# Nanobody variants against a Pseudomonadota head decoration protein

Target, head decoration protein: MANTNIATGFKPVGARGGSYSGQINRYYVPASDATALFIGDPVVIAGDGDTTGVASVTRATAGTAGRVTGVVVGFDPDPTIRTNGYRAASTAAYVLVADDPDLICEVQEDAVGGALAAVDIGLNADMIAGSGSTATKLSGFQLDTSTKATTATLQLRILGFVQRADNEVGANAKVLVRFNTPTETGAAGSTGV

Starting nanobody, numbered sequentially along the chain: QVQLVESGGGSVQAGGSLRLSCAASGTTSGIKTMGWFRQAPGKEREGVAALLTKYGITYYADSVKGRFTVSLDNAKNTVYLQMNSLKPEDTALYYCAATEELVRNGYDPDFMDYWGQGTQVTVSA

Co-folded model of the target and the binder:
Amino acid sequence: MANTNIATGFKPVGARGGSYSGQINRYYVPASDATALFIGDPVVIAGDGDTTGVASVTRATAGTAGRVTGVVVGFDPDPTIRTNGYRAASTAAYVLVADDPDLICEVQEDAVGGALAAVDIGLNADMIAGSGSTATKLSGFQLDTSTKATTATLQLRILGFVQRADNEVGANAKVLVRFNTPTETGAAGSTGV
Amino acid sequence: QVQLVESGGGSVQAGGSLRLSCAASGTTSGIKTMGWFRQAPGKEREGVAALLTKYGITYYADSVKGRFTVSLDNAKNTVYLQMNSLKPEDTALYYCAATEELVRNGYDPDFMDYWGQGTQVTVSA
């Protein structure tokens, strides 16, 4: 059976395939930020903060060696977020971000440059942006298979395929990735293998 | 700095065809996604088609699949929208847009950095 092409963004995972147990920190998103945020969206430090000193994040840019601080895993309680299930555009909010420097995530590959195969494990690739779903409340981000290469500035490192019965090697498989351009290490990423 | 200039709009009878062009100029080497949007009077702007420039991968709105084709001429930095089997509901102001970000759903206006001024398409019954 072929994998279903349904983007859900990045899902932080723990060792041995369990739930994520690394650090989660609270960040600010100002009302001036016109980009909606969904669970599973990658974010990057914006370089400012709120009036109390909470650092701001914004949705990370797909491609162009864009840096990543972490992945949205939740939101502070707020009446509008409770109703919508995501941070709507132009709404001041506090978001919960999985920002462990060694963060590993599941993400679906988009198959646009051909499906990933076992030989691609160890290569780098960029992420590709997509609209979040107001139905599922989840991110539209995927891994862009057309960008797979050894290039050090590509945003993701492919670590392997998710080992579950509903996931097979082939188009739109879920893969395990690490961010190759994190903000917390300071430098550009490493060359893939 | 990128400038986008659309051309090829006009009036056509239902069932006819038109080909729109979008010429990109300026510092275009960073553009990764180009798209076509349209806006009918009194309606919101909606995505029509998008193209990832590296491999020419295309996306289409359901309302135009099978009728519209987007393509890229890399030598001229020009994206085309071939519109076949036109219907009166295709009447709109058509915009070209571009971004330096990889965007799977290039028809979402919130992802676009650069916009053209638009070209009118009118389809008569």

All structures and binding outcomes here come from computation, not measurement.

## CDR2 and CDR3 contacts

With Tyr59→Leu + Asn105→Gln, predicted affinity decreases sharply from the starting design. Binder Tyr59 only grazes target Val112, and Asn105 brushes target Ala129, Gly130 and Ser131. The variant has no reliable pose, which such light contacts do not explain.

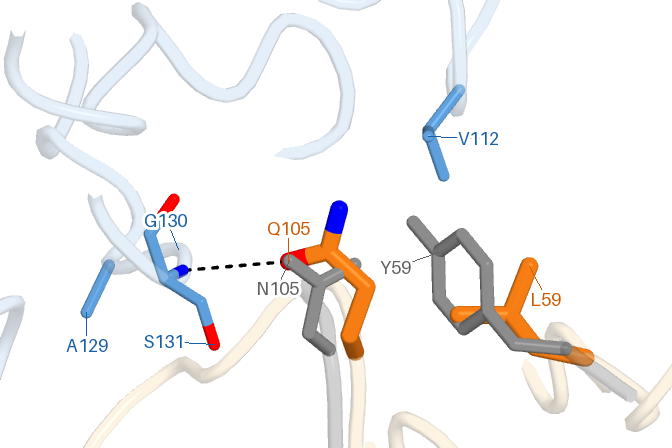
Tyr59→Leu + Asn105→Gln near target Val112, Ala129, Gly130 and Ser131, with old side chains gray, new ones orange and target residues blue. Only one of the repeated predictions is pictured each time, with dashes for its possible hydrogen bonds; the text goes by what most predictions agree on, which may be fewer bonds.

Ile57→Thr + Thr99→Val is expected to be a stronger binder and becomes the current lead. Thr57 keeps isoleucine's packing on target Val112 and adds packing and a hydrogen bond with target Ser146, plausibly because it pairs a methyl group with a hydroxyl. Position 99 makes no stable contact either way. Binder Tyr59 gains a hydrogen bond to target Asp110 and packs on target Val112 and Ile128, while binder Tyr55 and Glu100 lose hydrogen bonds to target Ser146 and Thr64, respectively.

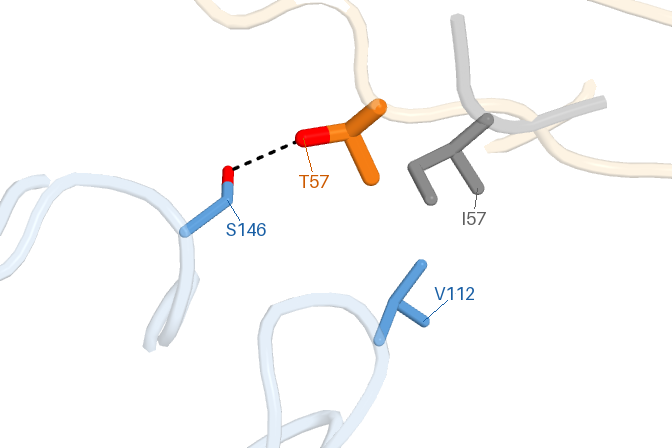
Ile57→Thr with target Val112 and Ser146.

## Along CDR3

Glu101→Gly + Arg104→Lys is predicted to be strongly deleterious, and no dependable pose emerges. In the current lead, Glu101 forms a salt bridge with target Arg59 and hydrogen-bonds to the target Ala62 backbone. Arg104 packs on target Ile128 and Gln142 and hydrogen-bonds to target Ala129 (backbone to backbone), Gly140 and Gln142. Glycine cannot form the salt bridge, and lysine lacks arginine's branched array of donors, so either could be responsible.

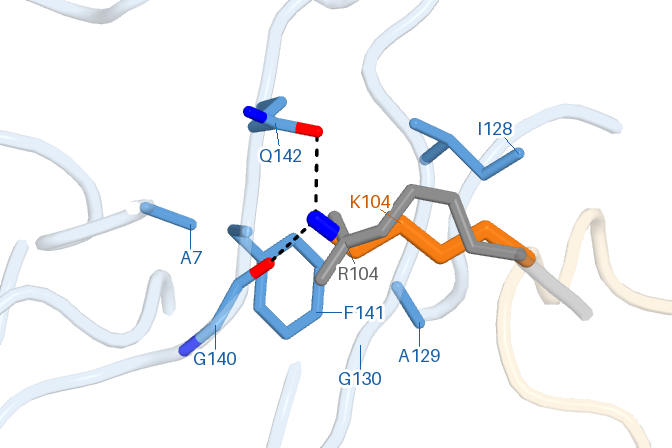
Arg104→Lys with target Ile128, Ala129, Gly140 and Gln142.

Predicted affinity increases with Glu100→Asp + Asn105→Gly, and both are kept. Either acid at 100 just skims target Thr61 and Thr64, and neither residue at 105 holds a contact. Binder Thr57 even loses its packing on target Ser146, and Tyr59 its contacts with target Asp110 and Ile128. The contacts do not explain the gain, though glycine might ease the loop's conformation.

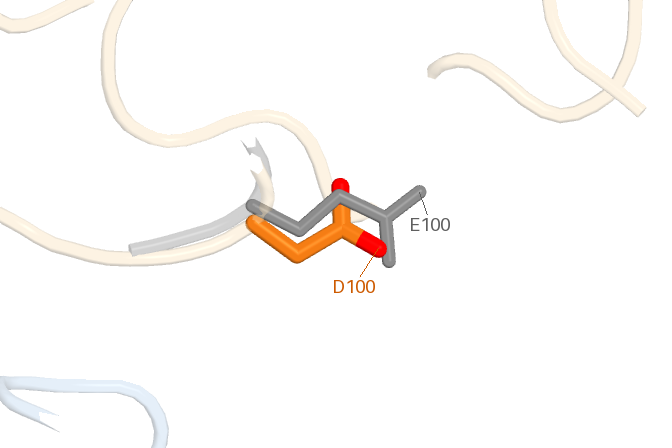
Glu100→Asp, with no target residue near enough to draw.

Ser29→Ala + Phe111→Met is predicted to be beneficial and becomes the current lead. Position 29 has no stable contact before or after. Phe111 lies against target Ala129, Gly130 and Ser131, and Met111 retains Ala129 and Gly130. A flexible side chain may suit these small residues, but neither mutation is tested alone.

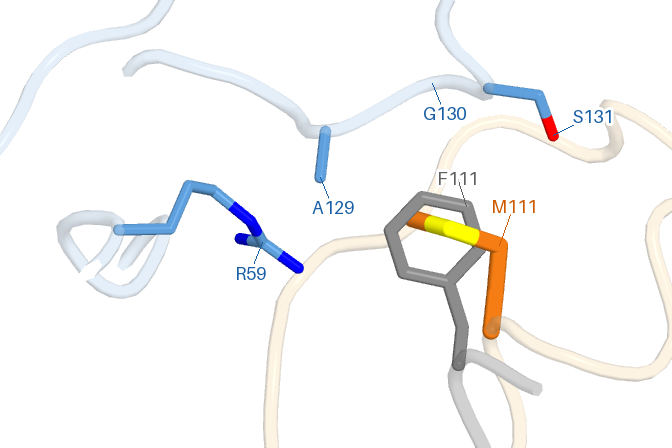
Phe111→Met with target Arg59, Ala129, Gly130 and Ser131.

## Across the three loops

Tyr55→Ile + Asp100→Pro + Leu102→Phe is expected to be a much weaker binder, with no trustworthy pose. Binder Tyr55 rests on target Ser146 and Thr147, while Asp100 hardly reaches the target. Leu102 makes backbone hydrogen bonds with target Ala62 and Ala129 and packs on target Ala62, Gly63, Asp126 and Ile128. A rigid ring there, or a proline nearby, could disturb this backbone pairing.

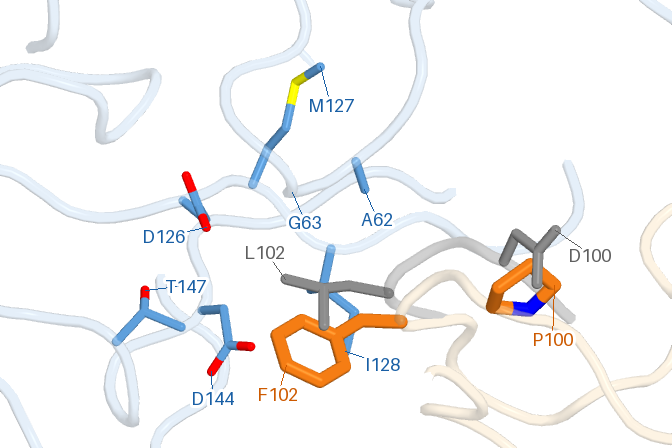
Leu102→Phe + Asp100→Pro with target Ala62, Gly63, Asp126 and Ile128.

For Leu52→Tyr + Tyr59→Ala + Arg104→Asp, predicted affinity decreases steeply and the pose is unresolved. Binder Leu52 covers target Ile128, and Tyr59 covers target Val112. The mutations alter both hydrophobic contacts and replace Arg104's long hydrogen-bond donor with a short acid, so the cause cannot be singled out.

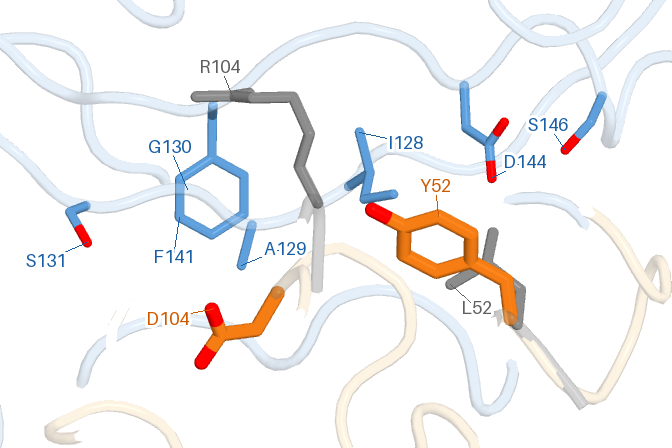
Arg104→Asp + Leu52→Tyr laid onto the earlier pose, near target Ile128, Ala129, Asp144 and Ser146.

Thr28→Ile + Lys54→Asp + Met112→Leu is expected to be a stronger binder, and all three carry forward. None of these binder positions touches the target consistently, before or after, so any effect is presumably indirect, through loop shape or charge.

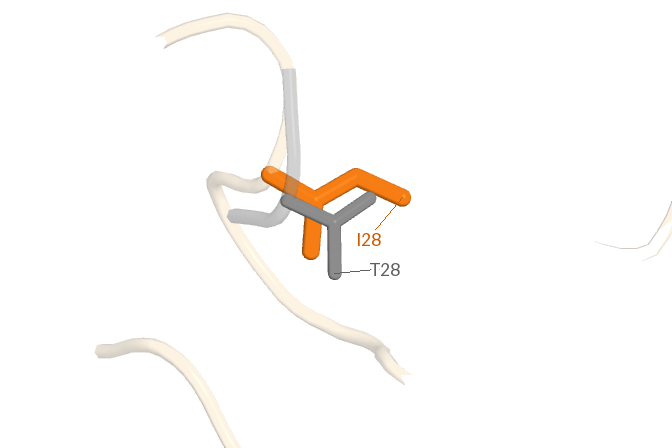
Thr28→Ile, with no target residue within drawing range.

## CDR3 and the neighboring CDR2 surface

Leu102→Phe + Asp108→Phe is predicted to be highly deleterious. Binder Asp108 packs on target Ser131 in the current lead, and the variant finds no convincing pose. Phe102 has now accompanied this result twice, suggesting that a ring fits poorly between target Ala62 and Ile128, though other mutations are present both times.

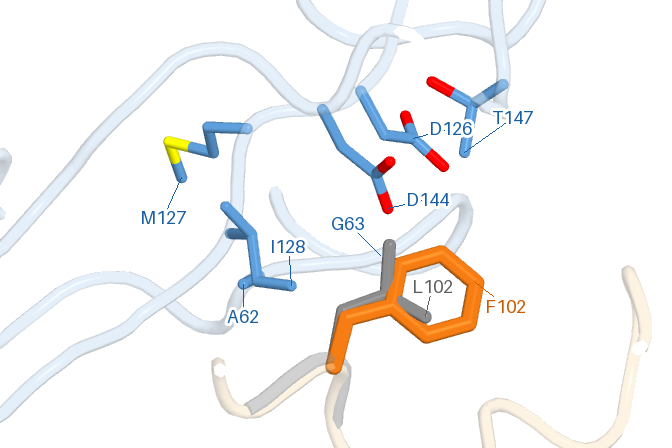
Leu102→Phe with target Ala62, Gly63, Asp126 and Ile128.

Predicted affinity decreases greatly with Glu101→Asp + Arg104→Ser, which cannot be placed reliably on the target. Aspartate keeps the charge but may fall short of target Arg59, and serine is probably too short to reproduce Arg104's bonds to target Gly140 and Gln142.

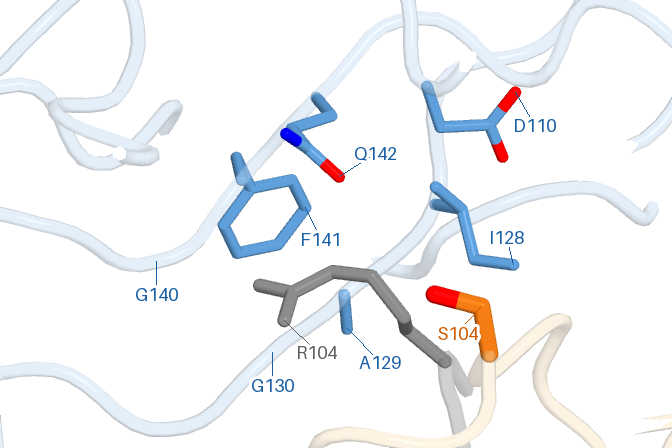
Arg104→Ser laid onto the earlier pose, near target Ile128, Ala129, Gly140 and Gln142.

Tyr55→Ile + Asp100→Glu is expected to be a weaker binder. Binder Tyr55 packs on target Thr147, whereas Ile55 packs on target Ser146 instead. Position 100 still only brushes target Thr61 and Thr64. Losing tyrosine's reach may matter, as may undoing the earlier change to aspartate.

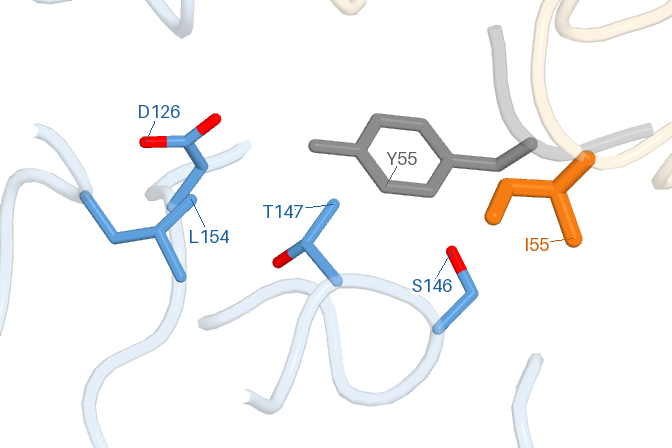
Tyr55→Ile with target Asp126, Ser146, Thr147 and Leu154.

With Leu102→Arg + Asp108→Glu, predicted affinity decreases. Arg102 preserves leucine's backbone bonds and packing, reaches target Thr147, and adds salt bridges with target Asp126 and Asp144. Glu108 still lies against target Ser131, but binder Leu52 loses target Ile128. The salt bridges may not repay that loss and the cost of stripping water from charged groups.

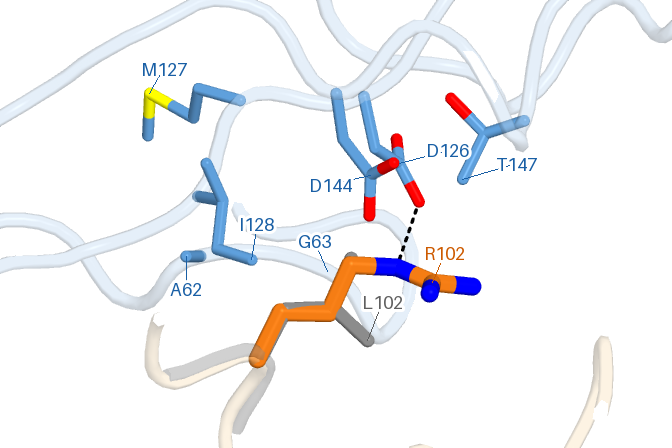
Leu102→Arg with target Ala62, Asp126, Ile128, Asp144 and Thr147.

Leu102→Ser + Asp108→Asn is predicted to be severely deleterious, leaving the pose uncertain. Serine offers little of leucine's nonpolar surface to target Ala62 and Ile128, and asparagine removes the charge beside target Ser131. Since Arg102 retains a pose, the site may need an aliphatic chain of some length.

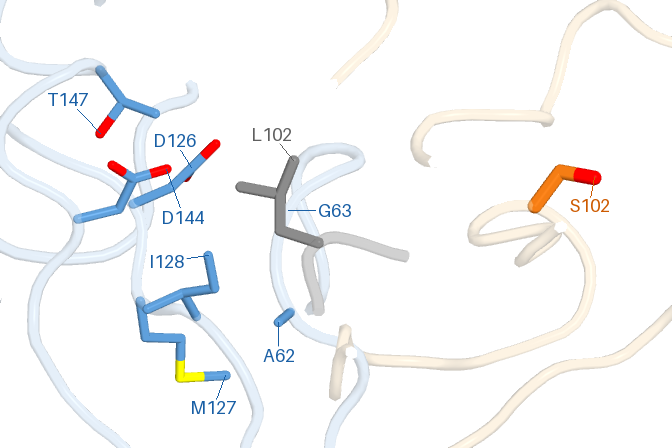
Leu102→Ser laid onto the earlier pose, near target Ala62, Gly63, Asp126 and Ile128.

## Around target Ile128

Lys32→Ser + Leu52→His is expected to be a far weaker binder and lacks a credible pose. Binder Lys32 packs on target Thr64, which serine may not reach. Histidine puts a polar ring where Leu52 offers a nonpolar match for target Ile128.

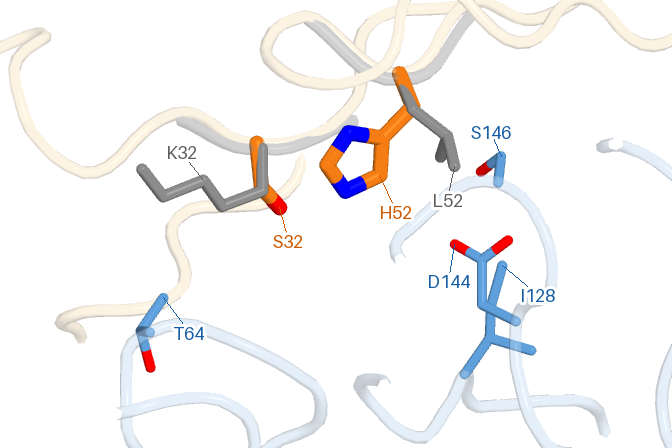
Leu52→His + Lys32→Ser laid onto the earlier pose, near target Thr64 and Ile128.

Tyr55→Phe + Val103→Tyr is predicted to be strongly deleterious, and the pose cannot be established. Phenylalanine keeps the ring that meets target Thr147 but drops its hydroxyl. Val103 only grazes target Ile128 and Ala129, yet it sits between binder Leu102 and Arg104, whose backbone bonds a bulky neighbor could disrupt.

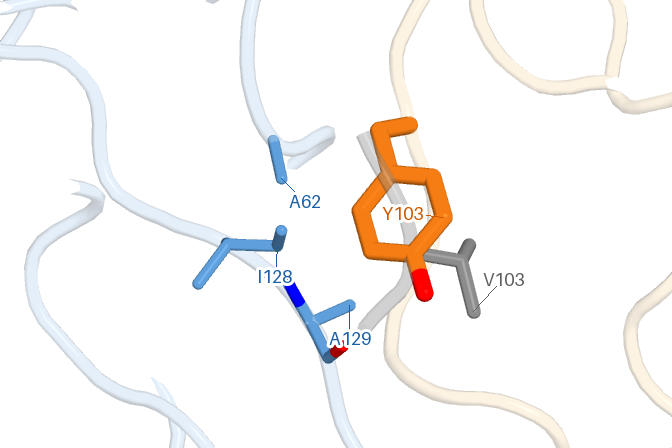
Val103→Tyr laid onto the earlier pose, near target Ala62, Ile128 and Ala129.

Predicted affinity decreases drastically for Leu52→Arg + Val103→Arg, again without a reliable pose. Both mutations replace aliphatic side chains near target Ile128 with long, charged ones. Together with the tyrosine and histidine variants, this suggests a preference for compact nonpolar residues here.

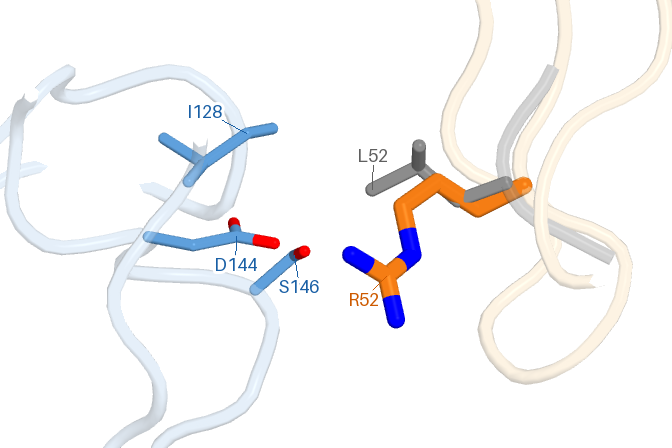
Leu52→Arg laid onto the earlier pose, near target Ile128, Asp144 and Ser146.

## The whole interface

The best design carries Thr28→Ile + Ser29→Ala + Lys54→Asp + Ile57→Thr + Thr99→Val + Glu100→Asp + Asn105→Gly + Phe111→Met + Met112→Leu. It is expected to be a much stronger binder than the start, and its interface is modelled with confidence.

Final sequence: QVQLVESGGGSVQAGGSLRLSCAASGTIAGIKTMGWFRQAPGKEREGVAALLTDYGTTYYADSVKGRFTVSLDNAKNTVYLQMNSLKPEDTALYYCAAVDELVRGGYDPDMLDYWGQGTQVTVSA

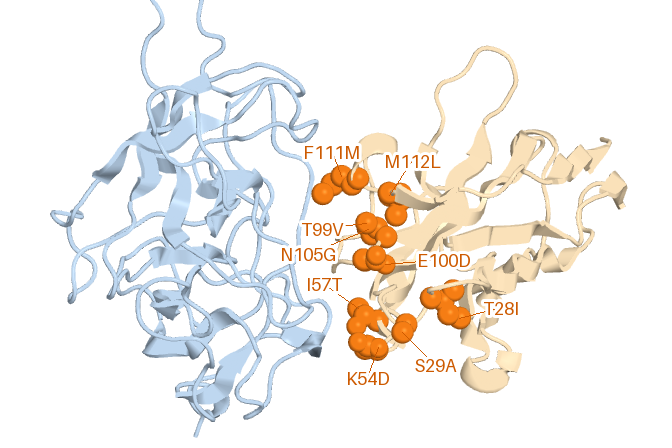
The final complex, with the target pale blue, the binder pale orange and side chains that differ from the start as orange spheres.

The predictions favor a CDR3 that pairs its backbone with target Ala62 and Ala129. They favor glutamate at binder 101 to reach target Arg59, leucine at 102 between target Ala62 and Ile128, and arginine at 104 to bond with target Gly140 and Gln142. Binder Asp108 and Met111 cover the target's Ala129–Ser131 loop, and Lys32 meets target Thr64.

In CDR2, the favored arrangement puts Leu52 on target Ile128, Tyr55 on target Thr147, Tyr59 on target Val112, and a small hydroxyl-bearing Thr57 between target Val112 and Ser146.

The models disfavor shortening binder 101 and 104, placing rings or charges at 52, 102 and 103, and shrinking 102 to serine, even when a replacement adds salt bridges. Because every variant combines mutations, these preferences for individual positions remain inferences.